# Antibody Fv designs against a Terriglobia α/β superfamily hydrolase or acyltransferase

Target (residues unprefixed): MIETLNGVQLYFEIHGTGDPLVLLHGFGGCSQDWAPLTADWAAHFQLIIPDMRGHGRSDILSQPFRHTDAAADISALLDRVGAGAFKGLGVSGGGNVLLHLATRQPERVKAMVLVSATSYFPAQARPIMRRYPESLSDQ

Starting Fv (heavy chain H:, light chain L:, each numbered sequentially): VH: QVQLQQSGAELVRPGASVTLSCKASGYTYNAYNIHWVKQTPVHGLEWIGTIFRGSGNAAYNQKFKGKAILTAGKSSSTAYMELRSLTSEDSAVYYCTGYENSPYYWGQGTLVTVSA VL: DVVMTQTPLSLPVSLGDQASISCRSSQSLLEGNTYLSVHWYLQKPGQSPNLLIYKTSNRASGVPDRFSGSGSGTDFTLKISRVEAEDLGVYFCSQKFMTKLTFGGGTKLEIK

Here is the predicted structure of the unmutated complex.
């Protein structure tokens, strides 16, 4: 499915009818990165799987990528698909997008898992990224 | 225990506006989606629209665009529906309903009577 | 636009009878690979709707086991194995697709 959100055409997939679970790929990835999990998890969740702006089948960017812009896209997508409260799973840059969304709409995020993936980071940034493991969202 | 408490019955004249309220309590995450539903004998249960408290945006049934305006208070667990330019067709019982994403819990209903 | 067609509109019964109520979605006209689920409600006279069954087959808390829900695709059924006086009222099905919430027309369960 494709929707225009915040002036950008975004591709996304919906699988299942359970409680909403948003799956955010890492930078350089796309919604297809979740394909190995989709069949099993769609039995338990309504999976909402976007290609973030500048990725996959979504519009290419004319401006540098910003996590806050992507978070606003996810908020608009959730409204468009009729999902209020949700659980999130984000890999690397997708995890940062979930954090930005949780900061802006904290009551909307029921739970999140942040995977500090094997994505490349400069050495001077690595200690900060290591301090936000996937278990940090346990609230 | 989740409760949705609606405002009291309204008796209003044609052409006026009225604002109905729905206060949620007992939610751990607050009522993020509050759905508003109209009930009449002729049409049964009709979805009017949904307020998404997280974003502050609303979605509307096309039939009710321009008739209903949905809002939510940022500092309270209260959702509001304004009905504009009332006619006898707007006489009905109005429900708020929700819990997270689905209409699992219903308010007690608010009777609106539009009478000359 | 999704339409929920509910049958019968009126279902007269004797106490102790079995009852069956059908709800059909026109969802197949809009989406090829989306799975549907429905919720069922009972509205007793003078009351708001109360949840009976959620996500097709799950009984809400406090709902007796004589109520069961089933279905898949676009066809869904609520069954009552032995009707009791407290079960009388109007039954509604509902479903949500994207932002749109749709209700069936209702089935009045009443004493013959």
């Amino acid at each position: 499915m494709i929707e225009t959100l915040n002036g950008v055409q975004l591709y996304f997939e919906i699988h299942g009818t359970g409680d909403p679970l948003v799956l955010l790929h890492g930078f350089g990835g796309c919604s297809q990165d979740w394909a190995p999990l989709t069949a099993d998890w769609a039995a338990h969740f309504q999976l909402i799987i976007p290609d973030m702006r500048g990725h996959g089948r979504s519009d290419i960017l004319s401006q540098p990528f910003r996590h806050t812009d992507a978070a606003a896209d996810i908020s608009a997508l959730l409204d468009r698909v009729g999902a209020g409260a949700f659980k999130g799973l984000g890999v690397s840059g997708g995890g940062n997008v979930l954090l930005h969304l949780a900061t802006r709409q904290p009551e909307r995020v029921k739970a999140m898992v942040l995977v500090s993936a094997t994505s490349y980071f400069p050495a001077q940034a690595r200690p900060i990224m290591r301090r936000y493991p996937e278990s940090l969202s346990d609230q | 225990q989740v409760q949705l408490q609606q405002s009291g019955a309204e008796l209003v004249r044609p052409g006026a506006s009225v604002t109905l309220s729905c206060k949620a309590s007992g939610y751990t995450y607050n009522a993020y989606n509050i759905h508003w539903v109209k009930q009449t004998p002729v049409h049964g249960l009709e979805w009017i629209g949904t307020i998404f408290r997280g974003s502050g945006n609303a979605a509307y049934n096309q039939k009710f665009k321009g008739k209903a305006i949905l809002t939510a208070g940022k500092s309270s667990s209260t959702a509001y529906m304004e009905l504009r330019s009332l006619t006898s067709e707007d006489s009905a019982v109005y429900y708020c309903t929700g819990y997270e994403n689905s209409p699992y819990y219903w308010g007690q209903g608010t009777l609106v009577t539009v009478s000359a | 636009d999704v339409v929920m067609t509910q049958t019968p509109l009126s279902l007269p019964v004797s106490l102790g009878d079995q009852a069956s109520i059908s709800c059909r979605s026109s969802q197949s006209l809009l989406e090829g690979n989306t799975y549907l689920s429905v919720h069922w409600y009972l509205q007793k006279p003078g009351q708001s709707p109360n949840l009976l069954i959620y996500k097709t087959s799950n009984r809400a808390s406090g709902v007796p086991d004589r109520f069961s829900g089933s279905g898949s695709g676009t066809d869904f059924t609520l069954k009552i194995s032995r009707v009791e006086a407290e079960d009388l009222g109007v039954y509604f099905c509902s479903q949500k697709f994207m932002t749109k919430l749709t209700f069936g027309g209702g089935t009045k369960l009443e004493i013959k």

All structures and changes in binding described here were predicted, and none was measured.

## 1. H:Y29R

Introducing H:Y29R into the binder raised its predicted affinity for the target. In CDR-H1, the tyrosine had packed against K110. Arginine kept that contact and added hydrogen bonds to the backbone of E107 and V109, where a target helix gives way to a loop. Its long, hydrogen-donating side chain suits exposed carbonyls, which may explain the gain. H:E100 also no longer sat near the like-charged D19. This design became the current lead.

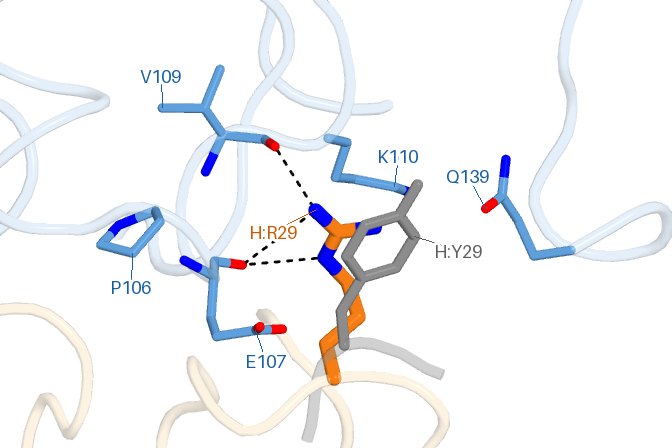
H:Y29R near E107, V109 and K110, with the old side chain gray, the new one orange and target residues blue. In every panel, a dashed line is a polar contact in that particular model; some don't hold up in repeat predictions, and the text doesn't count them.

## 2. L:T99I

The model gave impaired binding for L:T99I. This CDR-L3 threonine lay against the helical residue R80. Isoleucine did too, and gained a backbone-to-backbone hydrogen bond with it, while neighboring L:M98 shifted from M1 toward E3 and F12. These contacts do not readily explain the loss, and the substitution was dropped.

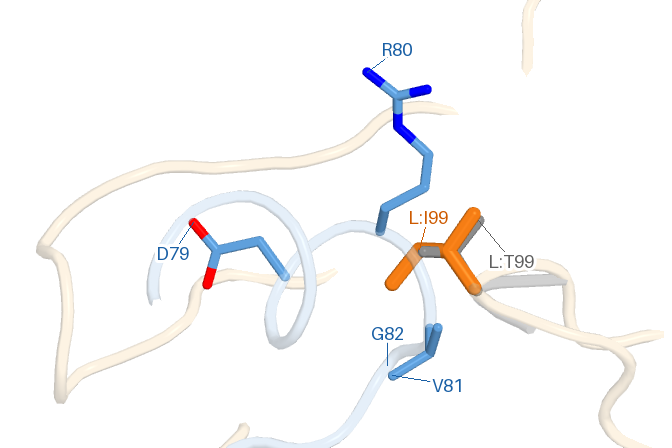
L:T99I beside target residues D79 to G82.

## 3. H:R29K and H:F52K

As far as predicted binding went, H:R29K with H:F52K was strongly detrimental. No reliable pose emerged, so the new contacts are unknown. In the lead, the CDR-H2 phenylalanine rested on D79 and G82. Lysine there might seem a natural partner for D79, but it gives up a flat packing surface, and at H:29 it cannot reproduce arginine's hydrogen-bonding geometry. Either could have mattered, and neither was kept.

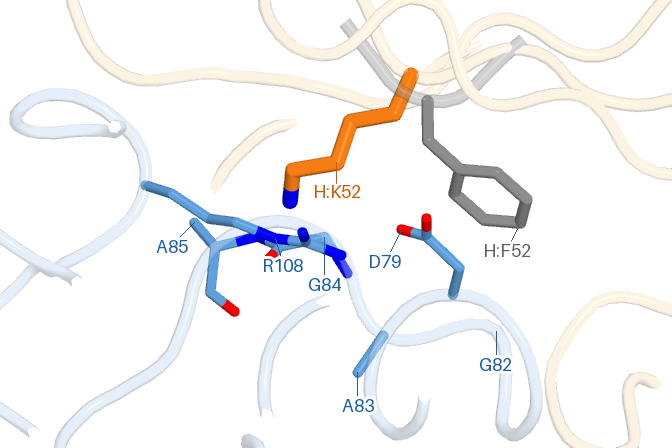
H:F52K laid onto the earlier pose, near D79, G82 and R108.

## 4. H:R29F and L:T99G

H:R29F with L:T99G was probably indistinguishable from the current lead in modelled binding. Phenylalanine packed on K110 without arginine's backbone hydrogen bonds, and H:E100 again approached D19. Glycine gave up packing on R80 but formed a backbone hydrogen bond with V81. A loss at one site may have offset a gain at the other. The lead stood.

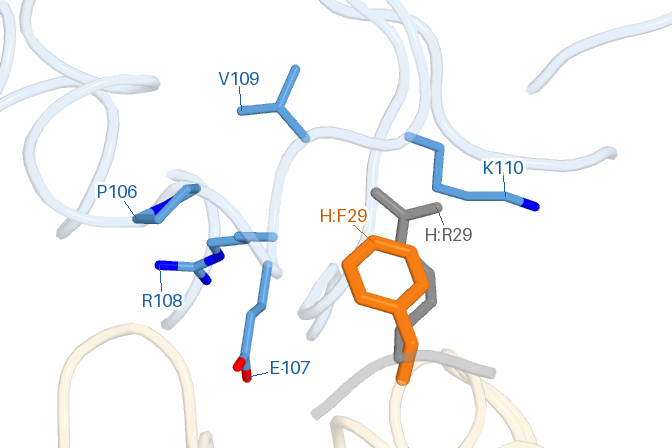
H:R29F beside target residues P106 to K110.

## 5. H:R29Y and L:S37A

Prediction placed H:R29Y with L:S37A below the current lead. Restoring tyrosine kept the K110 contact, removed the bonds to E107 and V109, and brought H:E100 back near D19. In CDR-L1, alanine packed on T17, where serine had made no lasting contact. Undoing the first substitution could account for the decline, so alanine's own effect remained unclear. Both were discarded.

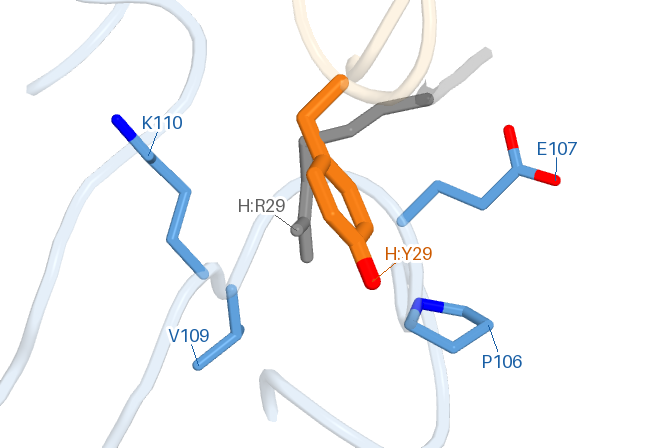
H:R29Y near E107, V109 and K110.

## 6. H:E100Q

Introducing H:E100Q sharply lowered predicted affinity and left no dependable pose. This CDR-H3 glutamate had formed a salt bridge with K110. Glutamine has almost the same shape but no charge, so this single substitution suggests that the charge helped anchor the lead. Glutamate stayed.

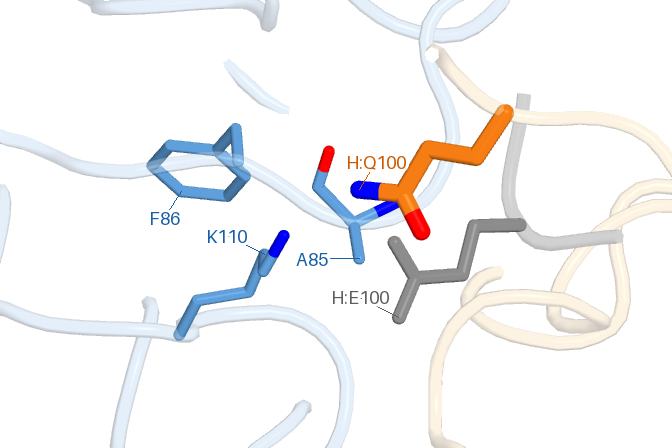
H:E100Q laid onto the earlier pose, near A85, F86 and K110.

## 7. H:F52I and H:S55N

Modelled binding was severely impaired for H:F52I with H:S55N, and the binder could not be placed with confidence. Both CDR-H2 positions had met D79, phenylalanine by packing and serine by a hydrogen bond. Branched isoleucine and the longer asparagine may have fitted poorly around that aspartate, though their effects could not be separated. The lead was unchanged.

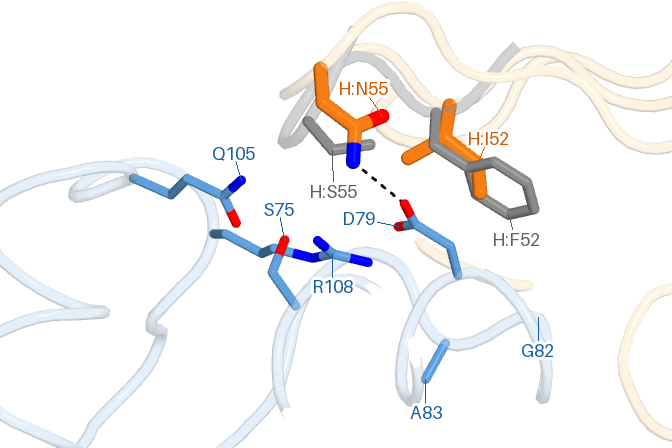
H:F52I and H:S55N near D79, G82 and R108.

## 8. H:R29Y, L:M98L and L:T99P

For predicted binding, the combination of H:R29Y, L:M98L and L:T99P was highly detrimental, with no trustworthy pose. In the lead, L:M98 packed on M1, R80 and V81, and L:T99 on R80. Proline restricts the backbone and lacks an amide hydrogen, so it may have distorted CDR-L3, while tyrosine could not replace arginine's bonds. No single substitution could be blamed, and the set was dropped.

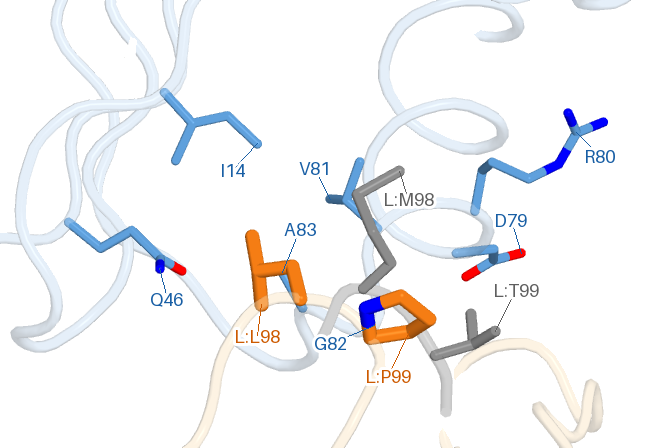
L:M98L and L:T99P near I14, R80 and V81.

## 9. H:S55L

H:S55L was probably far looser than the current lead, according to a prediction that settled on no clear pose. Serine's hydroxyl had hydrogen-bonded to D79. Leucine cannot do so and would put hydrocarbon bulk beside a carboxylate. Together with design 7, this suggested a preference for a small hydrogen-bond donor, and serine remained.

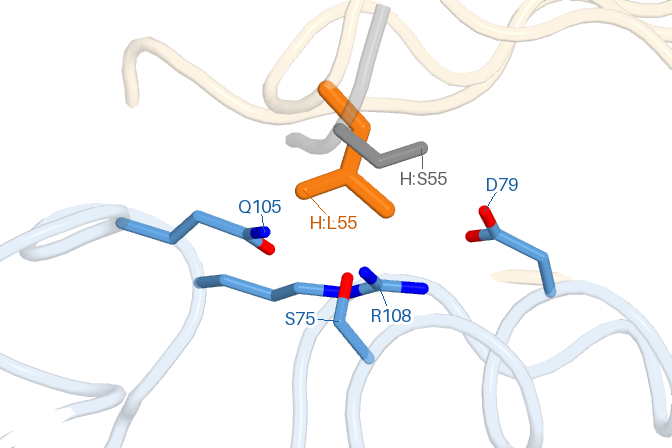
H:S55L laid onto the earlier pose, near S75, D79 and R108.

## 10. H:F52N

The computed ranking put H:F52N about level with the current lead. The binder took a different pose, however, with asparagine packing on and hydrogen-bonding to D59, where phenylalanine had contacted D79 and G82. The tie therefore did not show that asparagine suited the original site. Phenylalanine was retained.

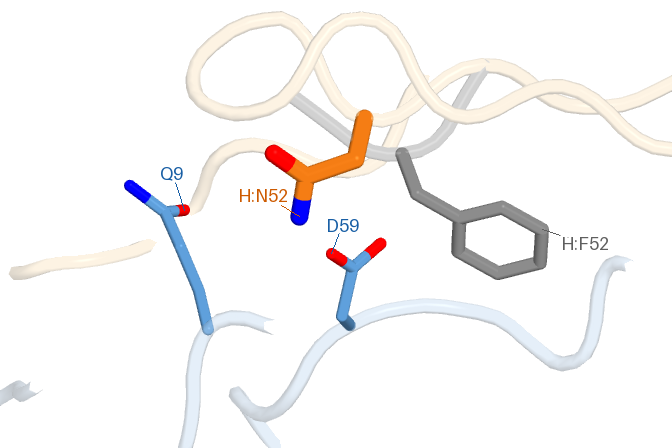
H:F52N near Q9 and D59, with the old binder laid onto the new pose.

## 11. L:K55E and L:T99N

Introducing L:K55E and L:T99N raised predicted affinity. The CDR-L2 lysine lost its salt bridge with D19, and glutamate only grazed G18. Asparagine kept the packing on R80 and hydrogen-bonded to the backbones of D79 and R80, while L:M98 reached F12. Isoleucine in design 2 had made similar contacts except for the D79 bond, so a polar side chain at this helix end is a plausible, though untested, source of the gain. Both substitutions entered the lead.

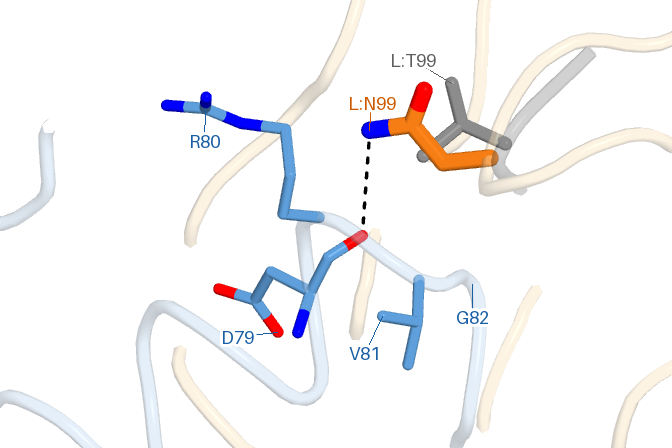
L:T99N beside target residues D79 to G82.

## 12. H:N33D, H:N101S and L:M98I

The model returned greatly impaired binding for H:N33D, H:N101S and L:M98I together. At H:33 in CDR-H1, the backbone hydrogen bond moved from G82 to G84. In CDR-H3, the shorter serine lost asparagine's packing on P20 and A83 and its bond to G84. Isoleucine kept M1, R80 and V81 but not F12, and H:R29 stopped packing on K110. New CDR-L3 contacts with R80 and G82 apparently did not compensate, and none of the substitutions was kept.

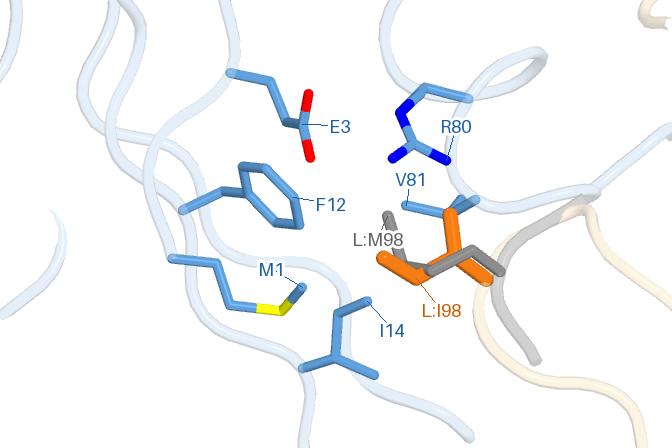
L:M98I near M1, F12, R80 and V81.

## 13. H:P103I

As far as modelled binding went, H:P103I was beneficial. Neither residue made steady contact with the target from this CDR-H3 position. Elsewhere, H:A31 gained packing and a backbone hydrogen bond with A85. Replacing a rigid proline may have let the loops settle differently, an indirect effect. This design became the current lead.

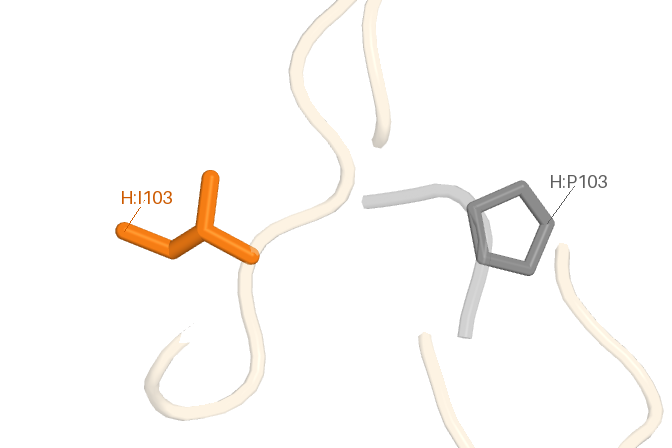
H:P103I, with the old binder laid onto the new pose and no target residue close enough to draw.

## 14. H:G54A, L:E55K and L:M98L

H:G54A, L:E55K and L:M98L together gave probably tighter binding than the current lead in the model. Alanine's methyl group in CDR-H2 packed on R108, which glycine had only brushed. The restored lysine made no lasting contact, and leucine held M1, R80 and V81 while releasing F12. In CDR-L1, L:E31 gained a hydrogen bond to Q46 and L:N33 a backbone bond with I14, although H:A31 lost its bond to A85. The credit could not be divided, and all three were carried forward.

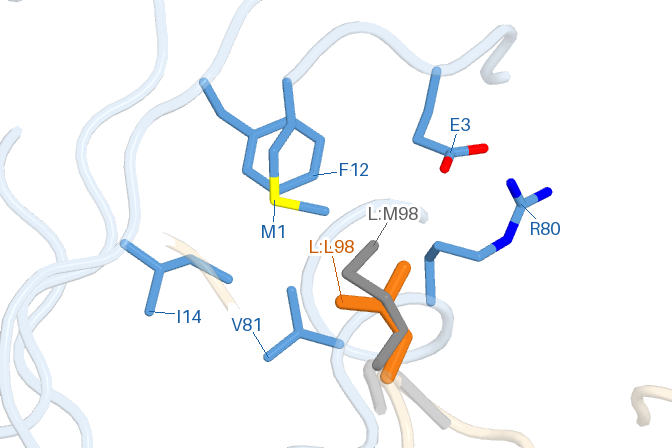
L:M98L near M1, F12, R80 and V81.

## 15. H:R29F and L:N33W

Prediction placed H:R29F with L:N33W below the current lead. Arginine by now only packed on K110, and phenylalanine kept that contact and added A85. The light-chain asparagine had hydrogen-bonded to H15 and the backbones of I14 and G16, whereas tryptophan merely packed on I14. The bond from L:E31 to Q46 also vanished. Losing this polar network seems the likelier cause, despite new contacts from H:A31 and L:K96. Neither substitution was kept.

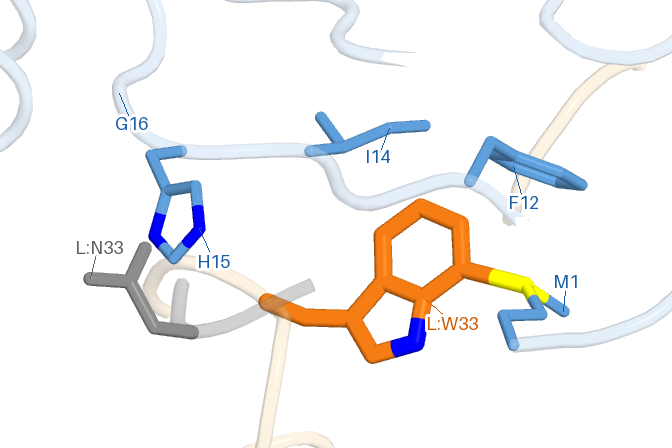
L:N33W near I14, H15 and G16.

## What this target wants from a binder

Design 14 was the overall best, with a confidently modelled interface and predicted binding far better than the start. It carried H:Y29R, H:G54A, H:P103I, L:M98L and L:T99N.

Final sequence: VH: QVQLQQSGAELVRPGASVTLSCKASGYTRNAYNIHWVKQTPVHGLEWIGTIFRASGNAAYNQKFKGKAILTAGKSSSTAYMELRSLTSEDSAVYYCTGYENSIYYWGQGTLVTVSA VL: DVVMTQTPLSLPVSLGDQASISCRSSQSLLEGNTYLSVHWYLQKPGQSPNLLIYKTSNRASGVPDRFSGSGSGTDFTLKISRVEAEDLGVYFCSQKFLNKLTFGGGTKLEIK

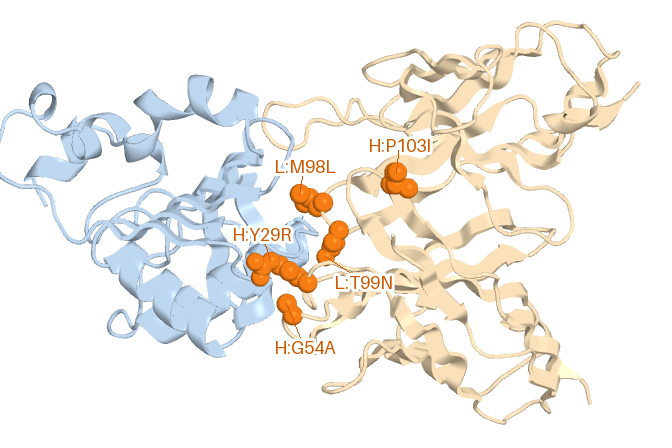
The final complex, with the target pale blue, the binder pale orange and side chains differing from the start as orange spheres.

The predictions favor a binder that surrounds D79 to G82. That means an aromatic ring at H:52 and a small hydroxyl at H:55 against D79, an aliphatic L:98 against M1, R80 and V81, and backbone hydrogen bonds from H:N33, L:K96 and L:N99. Around E107 to K110, they favor arginine at H:29 and small packing groups at H:31 and H:54. Along I14 to T17 and at Q46, they favor polar residues such as L:E31, L:N33 and L:T34. Away from the interface, isoleucine was preferred to proline at H:103.

The predictions argue against hydrophobic bulk at H:55, isoleucine at L:99 and neutralizing H:E100, although its salt bridge was not among the final contacts. Lysine or isoleucine at H:52, proline at L:99, tryptophan at L:33 and shortening H:N101 also look risky, but each was tried only alongside other substitutions.